# Matching Side Chains to a Mixed Surface: A Nanobody on a Corrinoid Adenosyltransferase

The target was a corrinoid adenosyltransferase, or perhaps one domain of it, an enzyme that transfers the adenosyl group of ATP to a corrinoid. The site posed a mixed chemical problem. Oily side chains lay along its helices, a strand offered polar and aromatic groups, and the nearby loops carried lysine and arginine. A binder had to satisfy all three with a few short loops.

Target: MKRTGLICINTGNGKGKTTAAIGTAIRAAGQGLKVLILQFMKGQKDVGELNALSKTDLPITIRQYGRKGFIRNKADRTIDCELARAGLKDFGEAVASGRFDLIILDEINMAIDFDLLLLDDVMAAIEQKTPELHLILTGRNARKELIEIADLVTEMKEIKHPYRKGIMAQKGIEF

Starting nanobody: DVQLVESGGGLVQPGGSLRLSCAASESNFRFYEMAWYRQGPGEQRELVAVITQIGTGAYADSVKGRFTISRDNAKNMVYLLMSNLRPEDTAVYYCNRLWSDPWGQGTQVTVSS

Residues are numbered sequentially along each chain, so the nanobody numbers do not follow an antibody scheme. Every effect described below rests on how a structure prediction model rated the interface; structures and outcomes alike were computed, never measured.

In the starting model, the binder's CDR1 reached target Leu50, Ser54, Gln64 and Tyr65. Its CDR2 covered Ile79, Leu83 and the strand, while its CDR3 lay against Gly66 and Arg67. At the edge, binder Lys64 formed a salt bridge with target Glu82, and binder Asp61 a hydrogen bond with target Thr78.

## CDR2 against the helix at Ile79 and Leu83

The first mutant was V50F. Binder Val50, in CDR2, sat against target Ile79 and Leu83, and the swap put a large aromatic ring in place of a small branched side chain. Under V50F, the predicted affinity moved sharply downward, and the starting design remained the current lead. The model gave no trustworthy placement for Phe50, so its contacts cannot be read. The added bulk probably did not suit this spot.

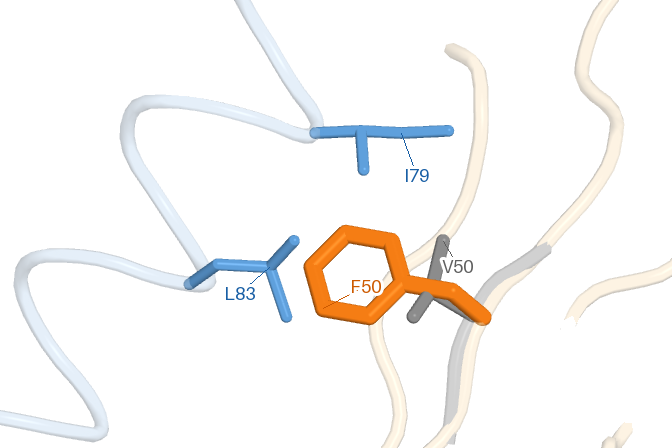
Close-up of V50F laid onto the earlier design's pose, with the old side chain gray, the new one orange, and target Ile79 and Leu83 blue. The close-ups each come from a single predicted structure, whose polar contacts are dashed; the text goes by what most predictions agree on, which may be fewer bonds.

The next mutant, V50A + G57R, trimmed the same valine to a methyl group and put a long, positively charged side chain at CDR2 position 57, where Gly57 had made only slight contact with target Glu82. Note: V50A + G57R was expected to weaken the complex with the target severely, so the lead did not change. Again no reliable pose emerged. Alanine offers less oily surface than valine, which may have contributed, but the two swaps cannot be separated.

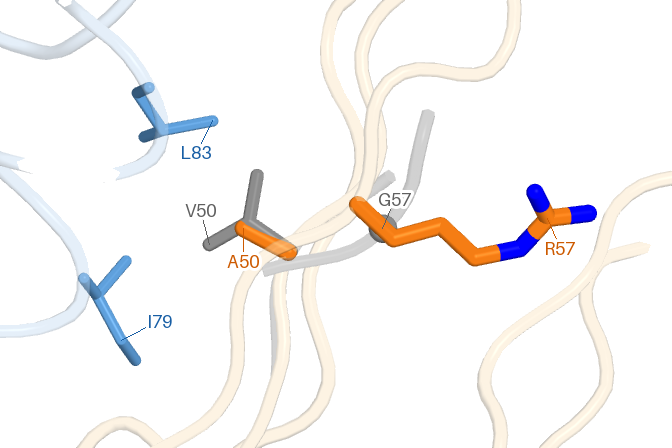
Close-up of V50A + G57R laid onto the earlier design's pose, with target Ile79 and Leu83.

## CDR1 and CDR2 along the strand at Gln64 and Tyr65

F31Y + E33D changed two CDR1 residues. Binder Phe31 packed on target Leu50 and Ser54. Binder Glu33 lay against target Gln64 and Tyr65, and its side chain hydrogen-bonded to the backbone of Gly66. Following F31Y + E33D, the modelled complex was much less stable, and the lead was kept. The new contacts could not be resolved with confidence. Aspartate is shorter than glutamate and may have reached the strand poorly, though the added tyrosine hydroxyl could equally have mattered.

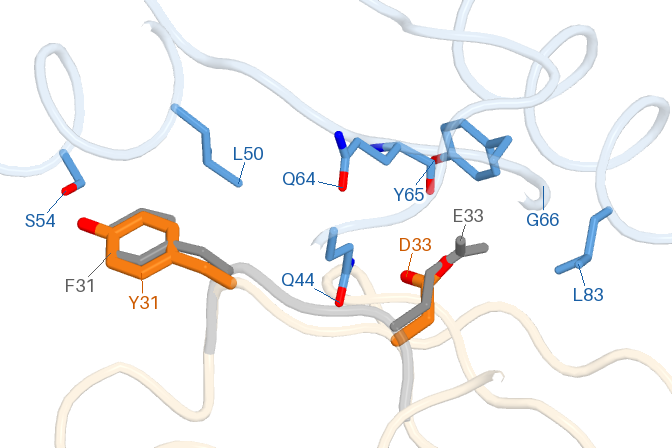
Close-up of F31Y + E33D, with target Gln44, Leu50, Ser54, Gln64, Tyr65, Gly66 and Leu83.

T52W acted on CDR2, where binder Thr52 packed on target Tyr65. The swap replaced a small side chain with the largest one available. T52W was likely, relative to the current lead, strongly detrimental to predicted binding, and it was not carried forward. The model could not place the mutant dependably. Tryptophan's size is the simplest explanation.

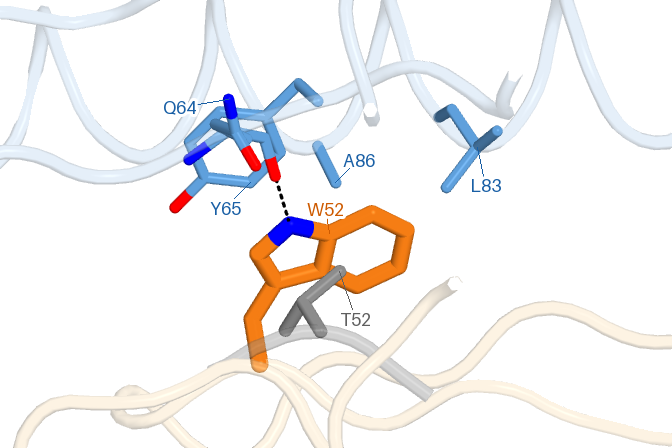
Close-up of T52W, with target Gln64, Tyr65, Leu83 and Ala86.

T52I + A58N returned to Thr52 with a purely oily side chain, and also changed binder Ala58, which packed on target Glu82 and Leu83, to a polar amide. Curator note: with T52I + A58N in place, the binder plausibly bound the target far worse, by prediction, and the lead stood. No dependable pose was available. A polar asparagine beside Leu83 may have been a poor match, but the loss of Thr52's hydroxyl is an equally open possibility.

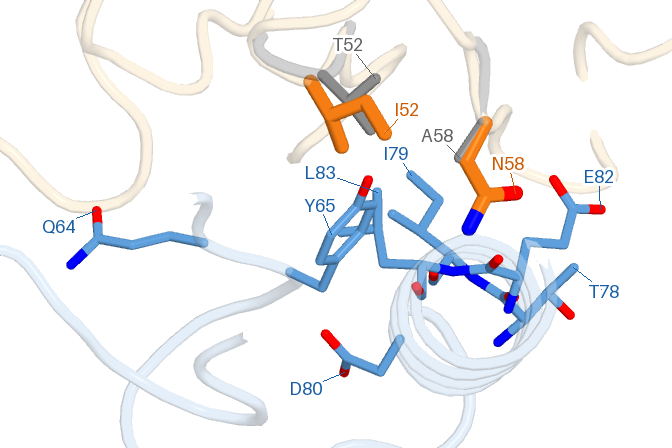
Close-up of T52I + A58N laid onto the earlier design's pose, with target Gln64, Tyr65, Thr78, Ile79, Asp80, Glu82 and Leu83.

E33Q was a single swap at binder Glu33, still packed on target Gln64 and Tyr65 and hydrogen-bonded to the backbone of Gly66. It exchanged a charged acid for a neutral amide of nearly the same size. The E33Q mutation was predicted to boost affinity for the target greatly, and it became the current lead. Gln33 kept every one of those contacts, and binder Tyr32 now also packed on target Lys45. An uncharged side chain probably paid a smaller price for leaving water.

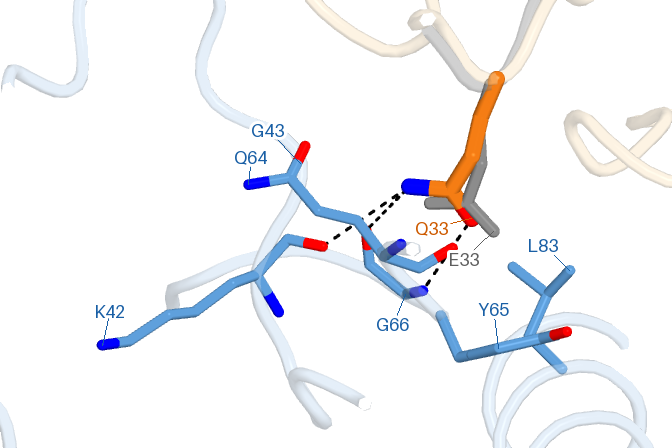
Close-up of E33Q, with target Lys42, Gly43, Gln64, Tyr65, Gly66 and Leu83.

## CDR2, CDR1 and CDR3 from the helix to the Lys45 loop

V50Y + A58G changed two CDR2 neighbors: Val50, on target Ile79 and Leu83, and Ala58, on target Glu82 and Leu83. Under V50Y + A58G, the predicted affinity moved steeply downward, leaving the lead in place. The pose was too uncertain to interpret. Tyrosine's bulk may have been at fault, as may the loss of alanine's methyl group.

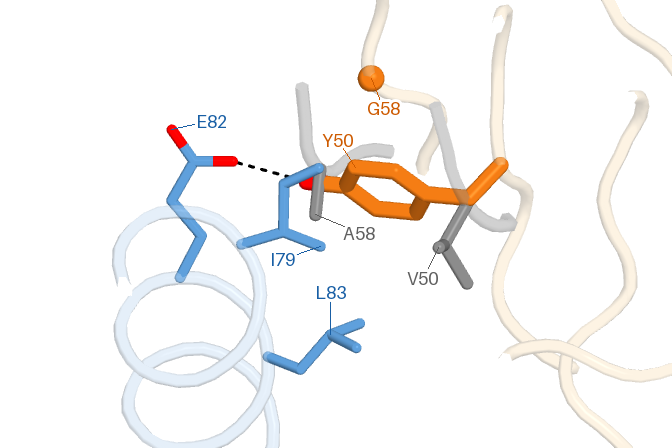
Close-up of V50Y + A58G, with target Ile79, Glu82 and Leu83.

F31L + S100G paired a CDR1 swap with a CDR3 swap. In the lead, binder Phe31 packed on target Ser54, while Ser100 had no lasting contact. Note: F31L + S100G was expected to strengthen the complex with the target, a plain gain, and the pair was carried forward. Yet Leu31 only grazed target Leu50 and Ser54, and Gly100 touched nothing steadily. Binder Trp99 shifted from target Arg67 to Lys45, while Tyr32 and Arg97 both let go of Lys45. These contacts do not explain the gain.

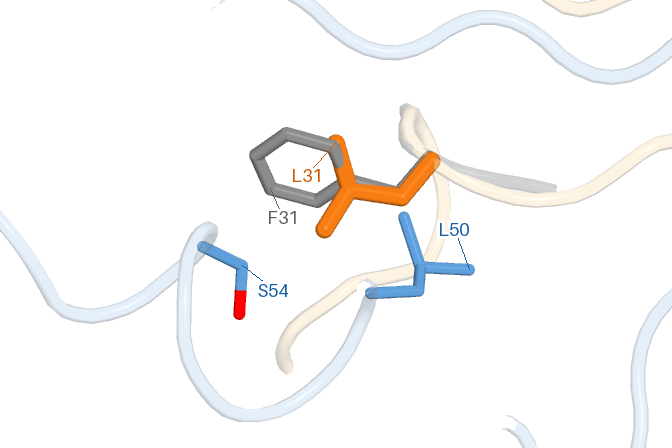
Close-up of F31L, with target Leu50 and Ser54.

Y32N + R97K replaced an aromatic CDR1 residue with a small amide and exchanged one positively charged CDR3 side chain for another. Neither binder residue had a steady target contact in the lead. Following Y32N + R97K, the modelled complex was less stable, a plain loss, and both swaps were dropped. Asn32 and Lys97 made no steady contact either, so the contacts leave the result unexplained.

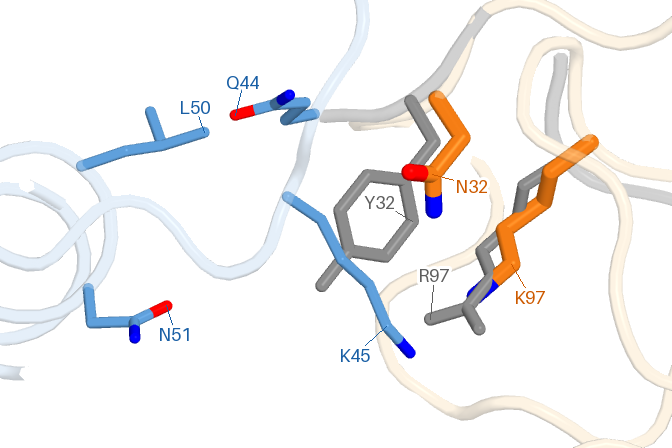
Close-up of Y32N + R97K, with target Gln44, Lys45, Leu50 and Asn51.

Q53S + W99D shortened a CDR2 side chain and put an acid in place of a CDR3 aromatic. Binder Gln53 had hydrogen-bonded to the backbone of target Ile62 and Gln64 and packed on Arg63; binder Trp99 had packed on Gly43, Gln44 and Lys45. Q53S + W99D was likely, relative to the current lead, beneficial for predicted binding, a plain improvement, and it became the new lead. Ser53 kept only slight contact with Arg63, but Asp99 formed a salt bridge with target Arg67. In CDR1, binder Asn28 and Tyr32 both gained hydrogen bonds to target Asn51, and Tyr32 packed on Val47. The opposite charges at Asp99 and Arg67 plausibly helped, though the pair was never split.

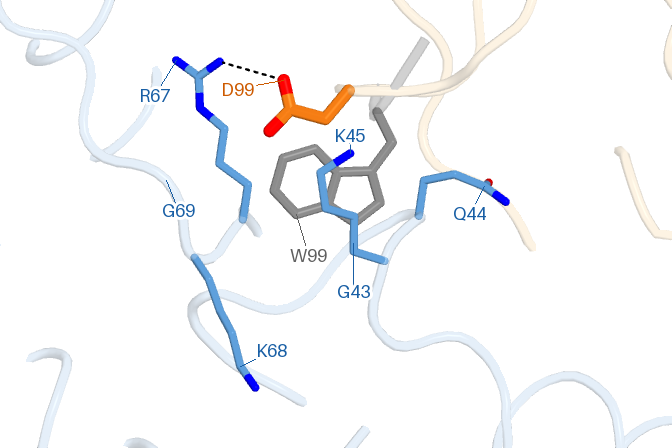
Close-up of W99D, with target Gly43, Gln44, Lys45, Arg67, Lys68 and Gly69.

## CDR1 between the helix and the strand

N28H + V50M changed binder Asn28, now hydrogen-bonded to target Asn51, and Val50, still on Ile79 and Leu83. Curator note: with N28H + V50M in place, the binder plausibly bound the target far worse, by prediction, and the lead was unchanged. The model offered no pose worth reading. Methionine is longer than valine and may have fitted badly, but the histidine was changed alongside it.

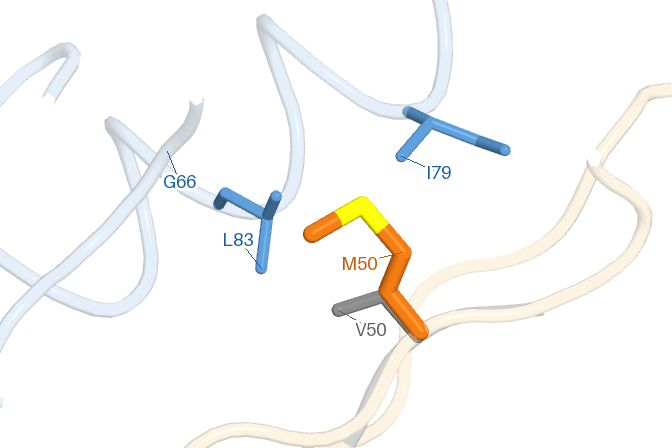
Close-up of V50M, with target Gly66, Ile79 and Leu83.

N28S + Q33V altered Asn28 again, together with Gln33, whose side chain now hydrogen-bonded to the backbone of target Lys42 and Gly66 while packing on Gln64 and Tyr65. The N28S + Q33V mutation was predicted to compromise affinity for the target severely, and the lead was retained. Ser28 lost its steady contact, and Val33 packed only on Gln64. Valine's side chain cannot hydrogen-bond, which probably accounts for part of the loss.

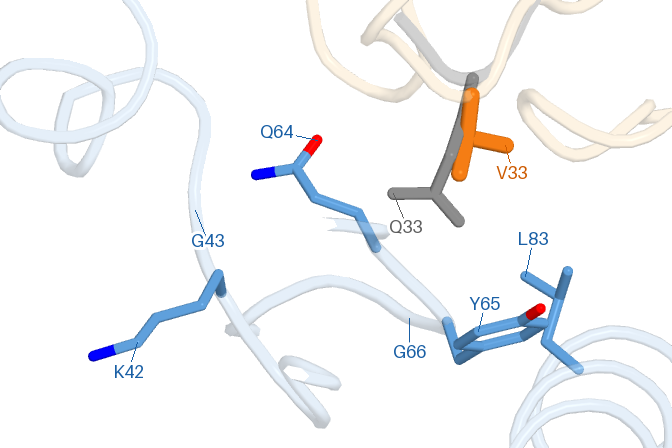
Close-up of Q33V, with target Lys42, Gly43, Gln64, Tyr65, Gly66 and Leu83.

Q33A + G100A cut the same glutamine back to a methyl group and added a methyl at CDR3 Gly100, which had made slight contact with target Gln44. Under Q33A + G100A, the predicted affinity moved far downward, so neither swap was kept. Ala33 held only a hydrogen bond from its own backbone to target Gln64, whereas Ala100 packed on Gln44. The missing polar side chain at position 33 is a likely contributor.

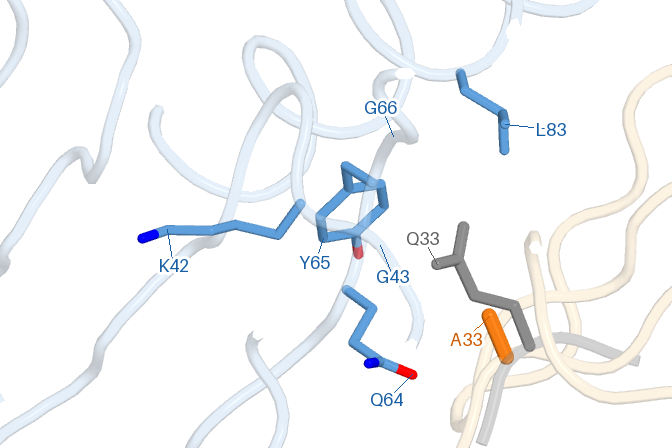
Close-up of Q33A, with target Lys42, Gly43, Gln64, Tyr65, Gly66 and Leu83.

Y32M + V50L put flexible, oily side chains at two positions. Binder Tyr32 had packed on target Val47 and Leu50 and hydrogen-bonded to Asn51; Val50 had covered Ile79 and Leu83. Note: Y32M + V50L was expected to weaken the complex with the target heavily, and the lead survived. Met32 kept Val47 alone, and Leu50 of the binder kept Leu83 but lost Ile79. Methionine lacks tyrosine's hydroxyl, which fits the lost hydrogen bond.

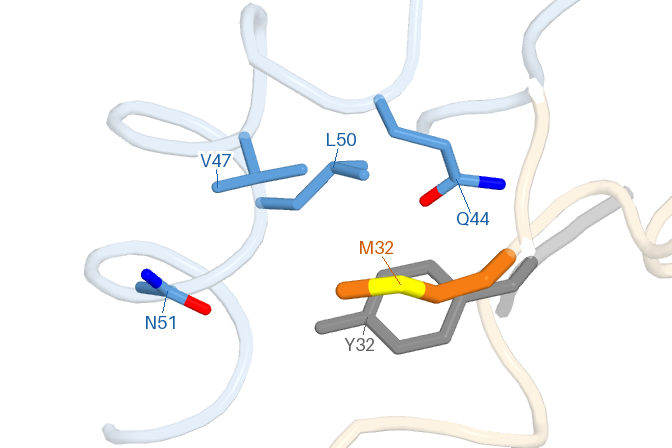
Close-up of Y32M, with target Gln44, Val47, Leu50 and Asn51.

## The outer edge of CDR2 and the tip of CDR3

T56V + A58V made two CDR2 positions oilier. Binder Thr56 packed on target Ala86, and Ala58 on Glu82 and Leu83. Following T56V + A58V, the modelled complex was about equally stable, and the lead was not replaced. Val58 kept both contacts, Val56 barely reached Ala86, and the backbone hydrogen bond from binder Tyr59 to Glu82 disappeared. The retained oily contact may have offset the small losses.

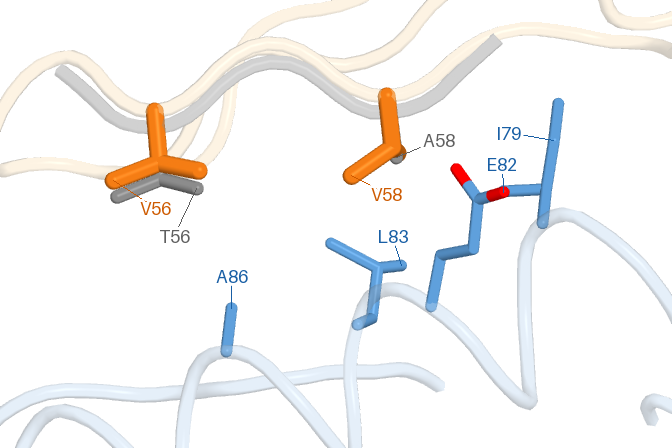
Close-up of T56V + A58V, with target Ile79, Glu82, Leu83 and Ala86.

L98N + G100H changed the CDR3 tip, where binder Leu98 packed on target Gly66 and Arg67 and Gly100 lightly touched Gln44. L98N + G100H was likely, relative to the current lead, highly detrimental to predicted binding, and it was set aside. Asn98 made only faint contact with Gln44 and Arg67, His100 made none that lasted, and Asp99 lost its salt bridge with Arg67. Losing that charge pairing probably hurt.

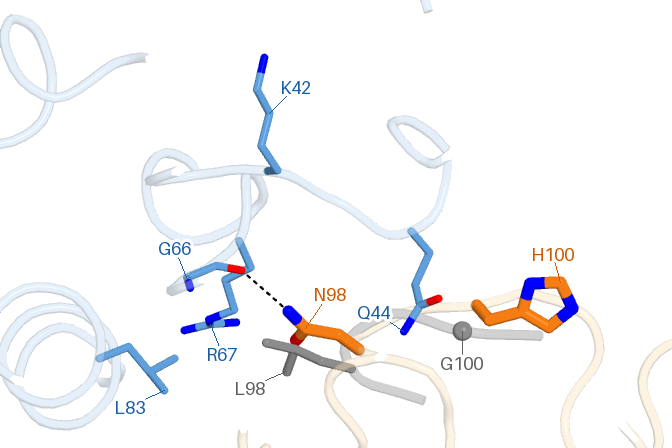
Close-up of L98N + G100H, with target Lys42, Gln44, Gly66, Arg67 and Leu83.

R97Q + L98N kept the asparagine but paired it with a neutral side chain at binder Arg97, which had packed on target Gln44. Curator note: with R97Q + L98N in place, the binder plausibly bound the target far worse, by prediction, and the lead held. Gln97 only skimmed Lys45, and Asn98 moved to Gln44, giving up Gly66 and Arg67. Gln33 also lost its contacts with Lys42 and Tyr65. Replacing oily Leu98 with a polar side chain is a plausible common factor in this mutant and the previous one.

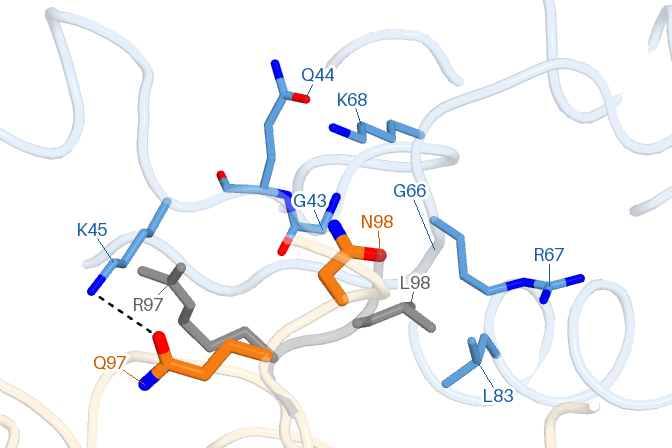
Close-up of R97Q + L98N, with target Gly43, Gln44, Lys45, Gly66, Arg67, Lys68 and Leu83.

The best design overall was therefore the one carrying F31L, E33Q, Q53S, W99D and S100G, predicted to bind far better than the start.

Final nanobody: DVQLVESGGGLVQPGGSLRLSCAASESNFRLYQMAWYRQGPGEQRELVAVITSIGTGAYADSVKGRFTISRDNAKNMVYLLMSNLRPEDTAVYYCNRLDGDPWGQGTQVTVSS

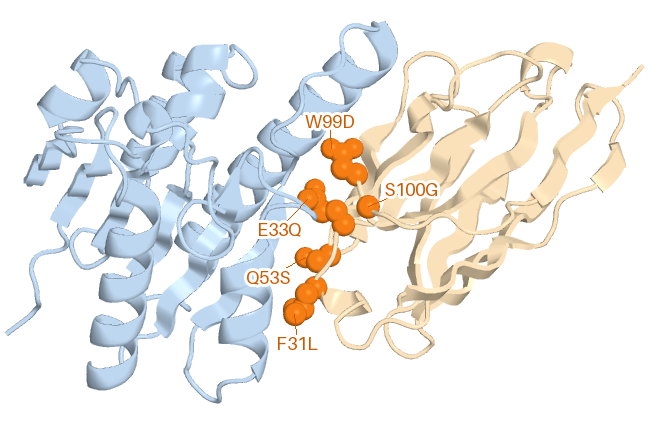
The whole final complex, with the target pale blue, the binder pale orange, and the side chains that differ from the start shown as orange spheres.

## What this target wants from a binder

The predictions favor a compact, oily side chain at binder position 50, facing target Ile79 and Leu83. Valine outperformed phenylalanine directly; alanine, tyrosine, methionine and leucine also fared badly, though each came with a second swap. Position 52, against Tyr65, favored threonine over tryptophan, with isoleucine less clearly disfavored. Position 58 seemed to tolerate alanine or valine, while asparagine and glycine appeared only in failing pairs.

Position 33 carried the clearest lesson: a neutral side chain able to hydrogen-bond and long enough to reach the strand. Glutamine beat glutamate on its own, and the pairs containing aspartate, valine or alanine all lost ground. Tyrosine at position 32 and asparagine at position 28 are worth keeping for their modelled hydrogen bonds to target Asn51, although no swap tested either alone.

In CDR3, the predictions favor an oily leucine at position 98 and an acid at position 99 to meet target Arg67. The support is indirect, since those swaps always came in company. The gains that arrived with Leu31, Ser53 and Gly100 are likewise shared and cannot be assigned to any one of them. What to avoid is excess bulk at positions 50 and 52, loss of the polar side chain at position 33, and, more tentatively, a polar residue at position 98.